# Tuning a minibinder against a putative DNA packaging protein

The target is a putative DNA packaging protein.

Target sequence: MILSVDEVKNYLRVDYDEDDILIQDLIESAEDYLYNATGKKFTEKNKLAKRYCLALVYDWYKDKGMNIRATKNTTVSEKVKYTLQSILLQLKFCKEEDT

Starting binder: SEEEMAEELARAAERSGILFEGADDPDGPVMLDLIEEALEQNPELFRLFRAAVGDRAGPAMRALLERVEREVERQEREANQ

Structure prediction before any mutation:
């Protein structure tokens, strides 16, 4: 587990609870995507993995999770796509001790 | 290679609009935070990225690079203890 709902709410500046279940689902989807894409199980100790999952949840949350089922197909907005792809490569090839 | 990764990250920053401007776009801070963390985790990537962006960096990216430089220097001091 890399992210908590409270961390995401703080980052997104969400001050209400109505979306907590959606946010949790998005967190789980982001962590699953990262594992499936890299073959590595990251922990909260890897701050880049944490930031990567935050960016995914941010991108998906602005559409209120409309793309959550498509996240298994890696749909993100065009603007953030290239940065996320570059960072994913760094995570995929990091050393095992850095997970 | 780290050189290829640095060039791709610089191109990604340019394509997403955060190389020159950054701060006014709602997505800008999210992408800047990602880049900052990636560079702090990989000092060689940082030095290559800085060289690749050169004087094209706008105010937000320049501030990011300065923060990363301080953090990399801090890490190197701790590693030498």
């Amino acid at each position: 587990m890399i992210l908590s709902v409270d961390e995401v709410k703080n980052y997104l500046r969400v001050d209400y609870d109505e979306d907590d279940i959606l946010i949790q689902d998005l967190i789980e989807s982001a962590e699953d995507y990262l594992y499936n894409a890299t073959g590595k199980k990251f922990t909260e100790k890897n701050k880049l993995a944490k930031r990567y999952c935050l960016a995914l949840v941010y991108d998906w949350y602005k559409d209120k999770g409309m793309n959550i089922r498509a996240t298994k197909n890696t749909t993100v907005s065009e603007k953030v796509k290239y940065t996320l792809q570059s960072i994913l490569l760094q995570l995929k090839f990091c050393k095992e001790e850095d997970t | 290679s780290e050189e290829e990764m640095a060039e791709e990250l610089a191109r990604a920053a340019e394509r997403s609009g955060i190389l020159f401007e950054g701060a006014d776009d709602p997505d800008g801070p999210v992408m800047l935070d990602l880049i900052e963390e990636a560079l702090e985790q990989n000092p060689e990537l940082f030095r290559l990225f800085r060289a690749a962006v050169g004087d094209r960096a706008g105010p937000a990216m320049r501030a990011l690079l300065e923060r990363v430089e301080r953090e990399v220097e801090r890490q190197e001091r701790e590693a030498n203890q």

All structures and outcomes here are computed predictions, not experimental measurements.

## Glu37Val and Ala38Gln

Consider Glu37Val with Ala38Gln, which greatly worsens predicted binding. In the parent, here the starting design, both positions lie on helix 2. Glu37 rests against target Lys47, Leu48 and Arg51, while Ala38 touches target Leu48 and makes a backbone hydrogen bond to target Gln90. The variant cannot be placed reliably on the target. Glutamine may be too large for the alanine's space, but this pair cannot separate the two effects.

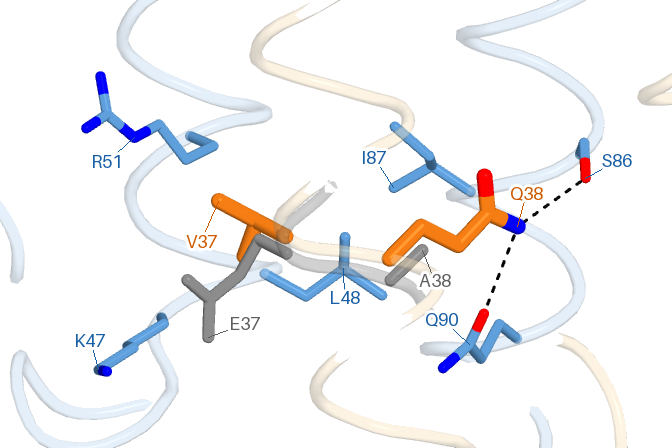
Glu37Val and Ala38Gln, with old side chains gray, new ones orange, and target Lys47, Leu48, Arg51, Ser86, Ile87 and Gln90 blue. Only one of the repeated predictions is pictured each time, with dashes for its possible hydrogen bonds; only those that persist from model to model count as bonds in the text.

## Pro29Asn

With Pro29Asn, predicted binding improves, and this variant becomes the parent. Pro29 grazes target Tyr11, whereas Asn29 has no lasting contact. Elsewhere, binder Ser16 gains hydrogen bonds to target Thr83 and the Lys79 backbone, and a backbone hydrogen bond to target Tyr58 passes from binder Pro26 to Asp27. Binder Ala12 and Asp25 lose packing against target Thr83 and Lys79, respectively. The benefit looks indirect: removing a rigid proline may let helix 2 settle differently.

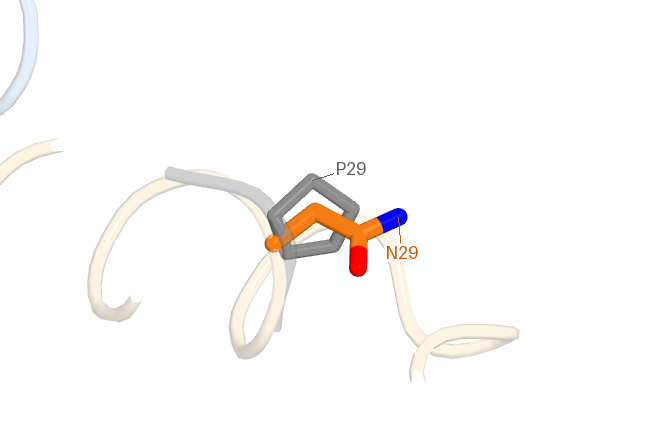
Pro29Asn, with no target residue near enough to draw.

## Leu9Ile and Asp25Asn

The Leu9Ile and Asp25Asn variant is expected to lose much of its affinity. In the parent, Leu9 on helix 1 brushes target Ser86, Ile87 and Gln90, and loop residue Asp25 forms a salt bridge with target Lys79. No dependable binding geometry emerges for the variant. Neutral asparagine cannot keep that charge pair, though the branching of isoleucine could also matter.

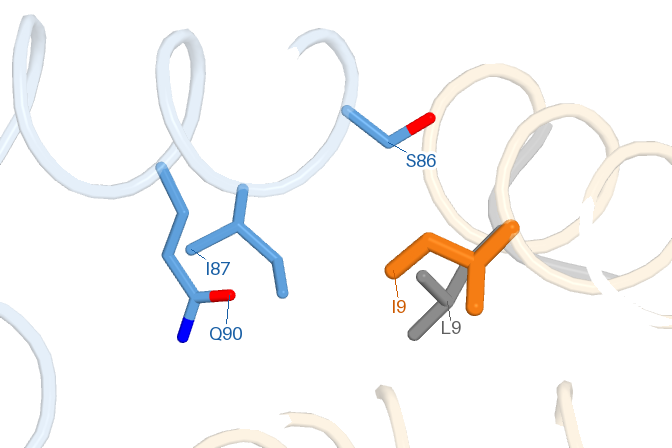
Leu9Ile beside target Ser86, Ile87 and Gln90.

## Glu37Phe

Set against the parent, Glu37Phe is far inferior in modelled binding. The ring meets target Lys47, Leu48 and Arg51, just as glutamate does. Binder Met31 gains contact with target Leu84, but binder Asp33 loses its hydrogen bond to target Tyr11, and binder Gln41 slips off target Leu48. A bulky aromatic may unsettle the neighbouring helix turns.

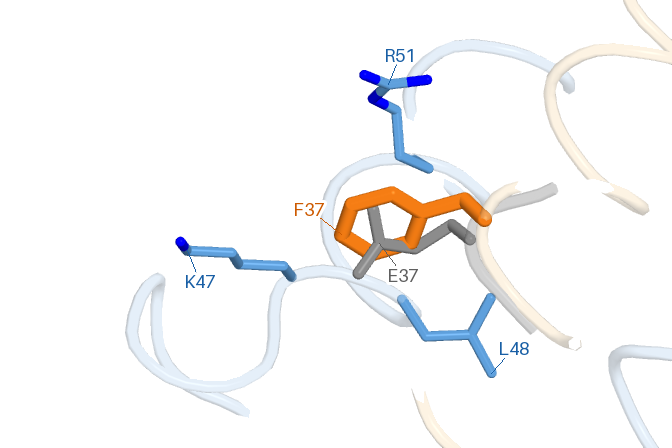
Glu37Phe beside target Lys47, Leu48 and Arg51.

## Ala13Glu

With Ala13Glu introduced, computed affinity falls sharply. Ala13, on helix 1, only skims target Thr83, and the variant has no trustworthy bound structure to inspect. Possibly there is little room here for a long, charged side chain.

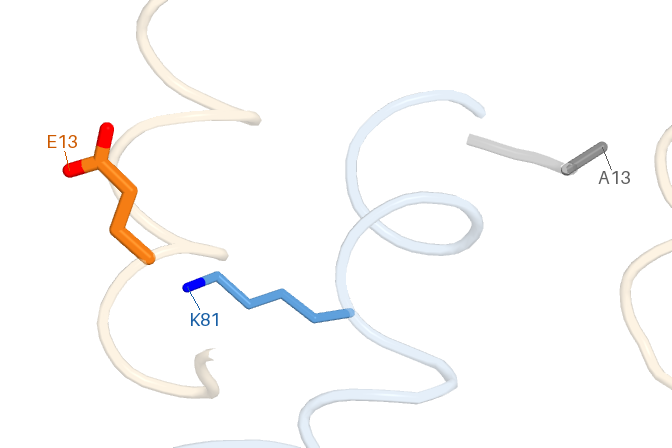
Ala13Glu overlaid on the parent's pose, with target Lys81.

## Val30Trp

In the Val30Trp variant, predicted binding is much weaker than in the parent. Val30 on helix 2 nestles among target Tyr11, Ala55 and Tyr58. With tryptophan, the binder's placement becomes uncertain, probably because the large indole overfills a hydrophobic site that accommodates valine.

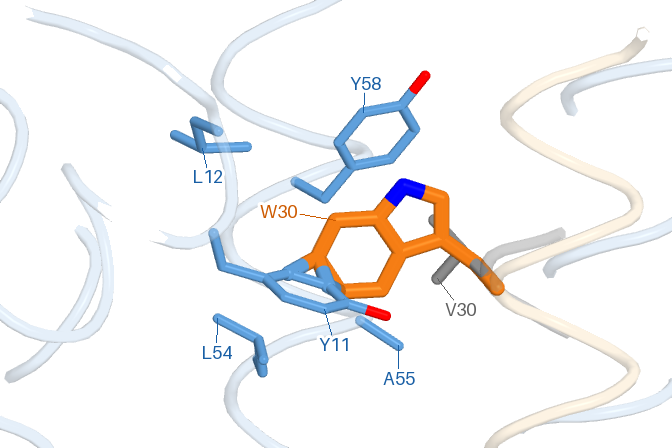
Val30Trp among target Tyr11, Leu12, Leu54, Ala55 and Tyr58.

## Asp27Tyr

Consider Asp27Tyr, which severely worsens modelled binding. Asp27, early in helix 2, hydrogen-bonds to target Tyr58, lies against that ring and target Lys79, and forms a salt bridge with target Lys62. Tyrosine instead contacts target Tyr58, Asp59 and Val80, hydrogen-bonding to Asp59. Binder Ser16 loses its hydrogen bonds to the target as Ala12 regains target Thr83. The new packing apparently cannot repay the lost polar network.

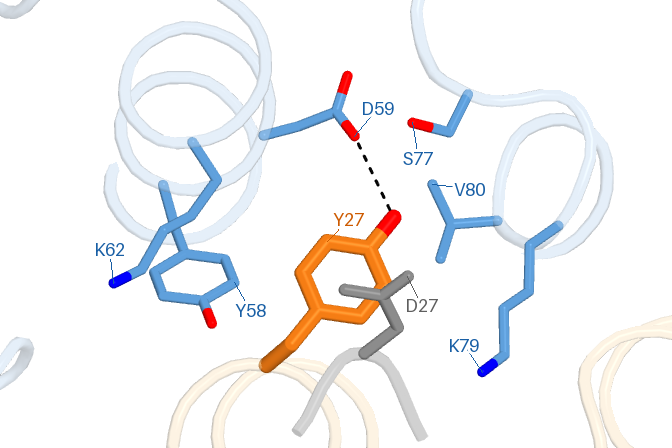
Asp27Tyr with target residues including Tyr58, Asp59, Lys62 and Val80.

## Asp25Gln

With Asp25Gln, predicted binding weakens greatly. The loop's salt bridge to target Lys79 disappears, and glutamine finds no stable partner. Binder Ser16 again loses its hydrogen bonds, although binder Ala38 picks up target Ile87. This single change suggests that Lys79 needs an acidic partner, which would also fit the earlier Asp25Asn pair.

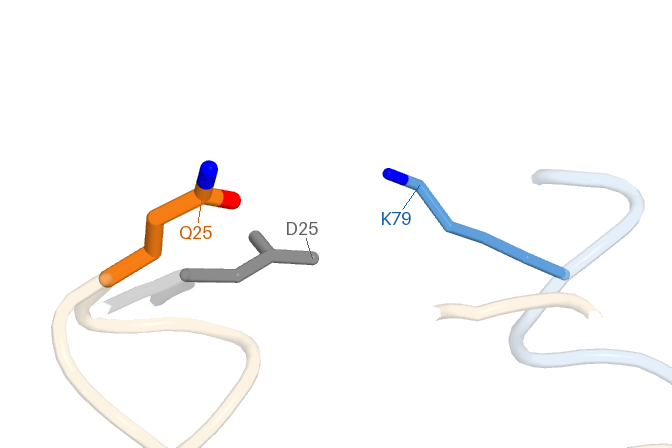
Asp25Gln near target Lys79.

## Met5Leu and Asp27Gln

The Met5Leu and Asp27Gln variant is expected to lose affinity. On helix 1, Leu5 keeps methionine's contact with target Gln90 and adds target Ser86. Gln27 touches target Tyr58, Lys62 and Val80 and hydrogen-bonds to target Asp59, giving up the salt bridge and the Tyr58 hydrogen bonds. Binder Leu9, Ala12 and Ser16 gain packing, but Ser16 loses its hydrogen bonds. Position 27 is a plausible cause, though neither change is isolated.

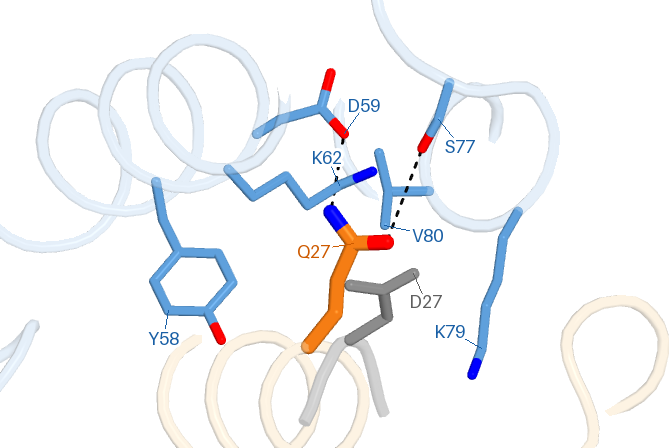
Asp27Gln with target residues including Tyr58, Asp59, Lys62 and Val80.

## Glu37Val

Compared with the parent, Glu37Val is superior in predicted binding, and it is carried forward. Valine keeps target Lys47 and Leu48 but drops the packing against Arg51. Binder Met31 gains target Leu84 and binder Gln41 loses target Leu48, yet both shifts also accompany Glu37Phe, so they cannot explain the difference. A compact hydrophobe seems to suit Leu48 and the aliphatic stem of Lys47. The first variant's loss now points to Ala38Gln, alone or in combination.

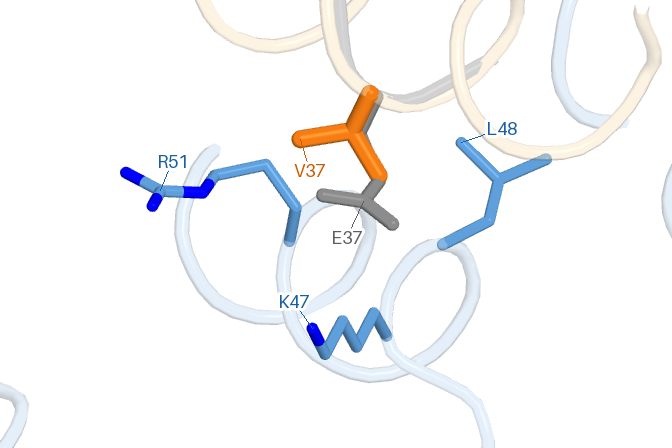
Glu37Val beside target Lys47, Leu48 and Arg51.

## Arg15Lys

With Arg15Lys introduced, computed affinity holds steady, and the parent stays. Either side chain reaches from helix 1 to target Tyr82, presumably because both offer a long stem and a positive charge to the ring. A salt bridge from binder Asp33 to target Arg51 shows up without evident benefit.

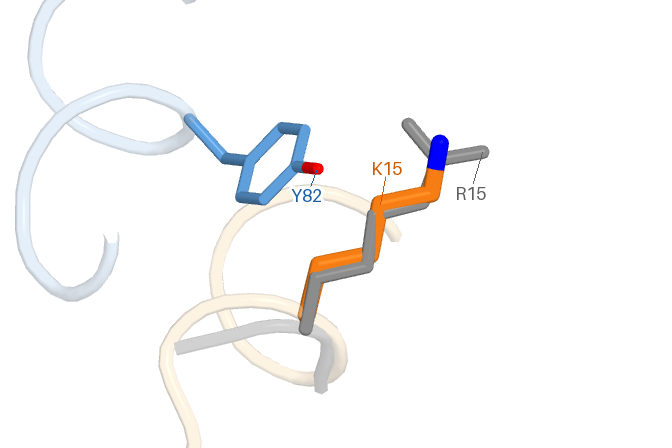
Arg15Lys beside target Tyr82.

## Ala13Val and Gly28Val

In the Ala13Val and Gly28Val variant, modelled binding is stronger than in the parent, so both changes are kept. Val13 skims target Thr83 as alanine does. Val28, on helix 2, lightly touches target Lys79, where glycine has no consistent contact. The salt bridge to Lys79 moves from binder Asp25 to Glu21, and binder Ser16 loses its hydrogen bonds, so those appear dispensable. The valines' faint contacts do not explain the gain, and neither can be credited alone.

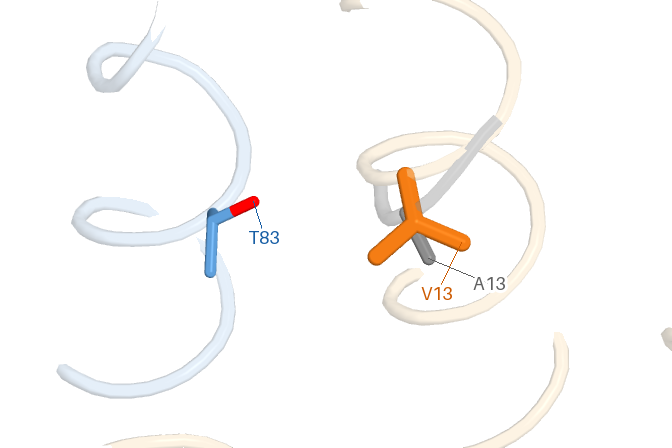
Ala13Val beside target Thr83.

## Arg15Lys on the new parent

Consider Arg15Lys again, which leaves predicted binding about the same. Lysine preserves the contact with target Tyr82 and nothing else shifts. Arg15 stays, though the two look interchangeable in both backgrounds.

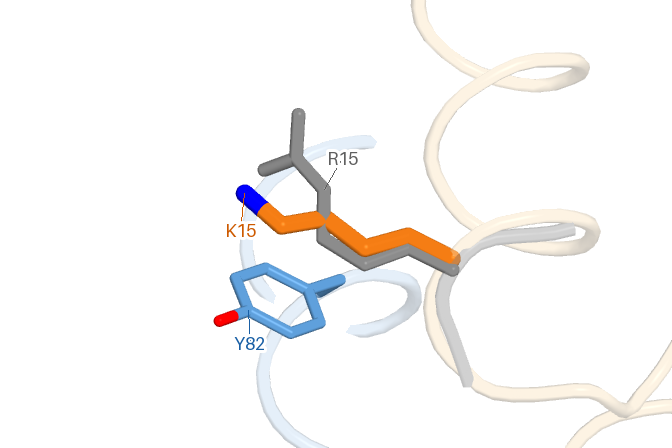
Arg15Lys next to target Tyr82.

## Asp27Leu and Asn29Asp

With Asp27Leu and Asn29Asp, predicted binding weakens. Leucine still touches target Tyr58 and Val80 and removes a negative charge lying close to target Asp59. However, it forfeits the hydrogen bonds to target Tyr58, the Lys62 salt bridge and the Lys79 contact. Binder position 29 grazes target Tyr11 either way, and binder Ala12 gains target Thr83. The polar contacts probably outweigh the repulsion, although Asn29Asp may contribute to the loss.

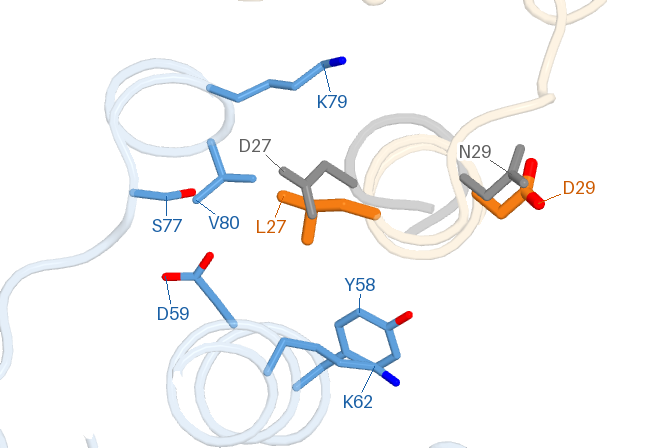
Asp27Leu and Asn29Asp with target residues including Tyr58, Asp59 and Lys62.

## Pro26Ala and Glu40Ala

The Pro26Ala and Glu40Ala variant is expected to keep roughly the parent's affinity, and it is not adopted. Both lie on helix 2. Position 26 just brushes target Tyr58 before and after, and position 40 has no regular partner, so there seems little to gain or lose.

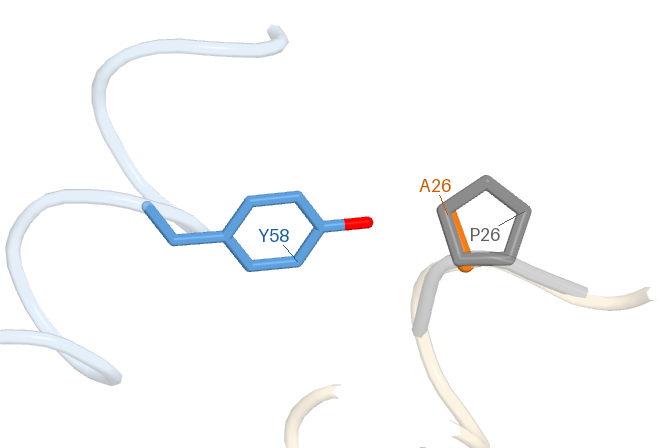
Pro26Ala near target Tyr58.

## Val72Ile

Set against the parent, Val72Ile is indistinguishable in computed binding, so valine remains. Neither residue engages the target from this spot on helix 4, and the extra carbon appears to be tolerated.

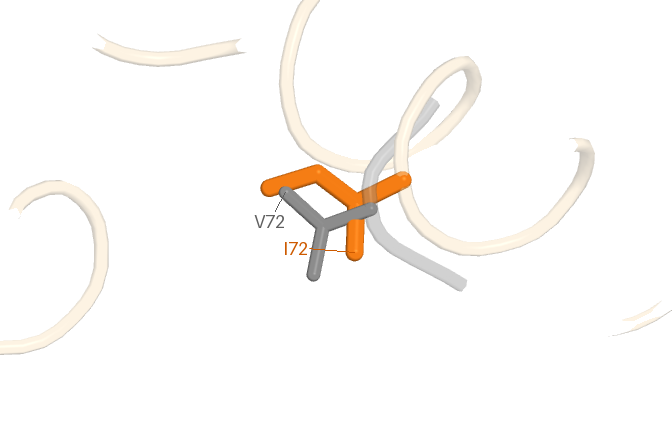
Val72Ile, with no target residue close enough to show.

## Asp33Tyr and Leu34Glu

With Asp33Tyr and Leu34Glu introduced, predicted affinity drops steeply. In the parent's helix 2, Asp33 hydrogen-bonds to target Tyr11 and pairs with target Arg51, while Leu34 sits against target Arg51, Tyr52 and Ile87. The variant yields no credible bound arrangement. Either removing the charge pair or pushing a carboxylate into a largely hydrophobic patch could be responsible.

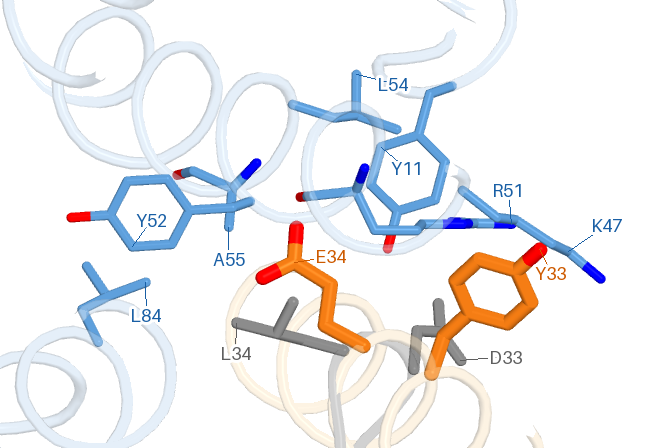
Asp33Tyr and Leu34Glu overlaid on the parent's pose, with target residues including Tyr11, Arg51, Tyr52 and Leu84.

## Asp25Asn and Gln41Lys

In the Asp25Asn and Gln41Lys variant, modelled binding is far weaker, and the parent stands. Asn25 loses aspartate's light touch on target Lys79. On helix 2, Lys41 leans on target Leu48, whereas glutamine only grazes Leu48 and Lys47. Binder Leu9 gains target Ile87, and binder Ala38 gains a backbone hydrogen bond to target Gln90.

Against that, binder Met5 leaves Gln90, Glu21 loses its salt bridge to target Lys79, and Asp27 loses its backbone hydrogen bond to target Tyr58. Both changes make the binder less negative near target lysines, a possible cause that cannot be assigned to just one.

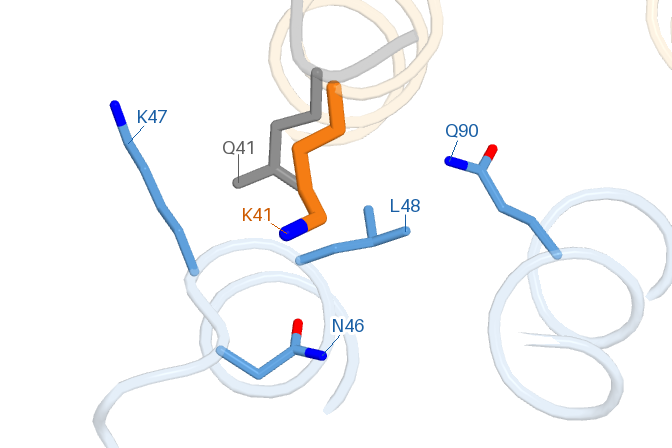
Gln41Lys beside target Asn46, Lys47, Leu48 and Gln90.

## The final design

The best design carries Ala13Val, Gly28Val, Pro29Asn and Glu37Val. It is predicted to bind far better than the starting design, with a confidently modelled interface.

Final binder: SEEEMAEELARAVERSGILFEGADDPDVNVMLDLIEVALEQNPELFRLFRAAVGDRAGPAMRALLERVEREVERQEREANQ

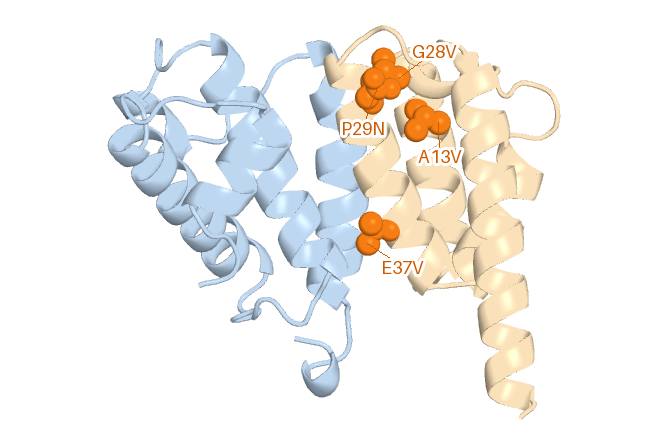
The whole final complex, with the target pale blue, the binder pale orange and side chains that differ from the start as orange spheres.

## What this target wants from a binder

The predictions favor an interface carried by binder helix 2, with modestly sized hydrophobic side chains. Val30 fits among target Tyr11, Ala55 and Tyr58. Binder Met31, Leu34 and Ile35 cover target Tyr52, Val80, Thr83, Leu84 and Ile87, and binder Val37 and Ala38 meet target Leu48. From helix 1, Met5 reaches target Gln90 and Phe93, while Ala12 and either arginine or lysine at 15 contact target Tyr82.

They also favor binder acids around this core: Asp27 for target Tyr58 and Lys62, Asp33 for target Tyr11 and Arg51, and a loop bearing Glu21 and Asp25 near target Lys79. Asparagine in place of proline at binder position 29, and valines at 13 and 28 together, help despite little direct contact.

The binder changes to avoid, by these predictions, are aromatics at 27, 30 or 37, glutamate at 13, and loss of the charge at 25. Other neutral residues at 27, glutamine at 38, tyrosine at 33 and glutamate at 34 also look risky, though that evidence comes only from paired changes.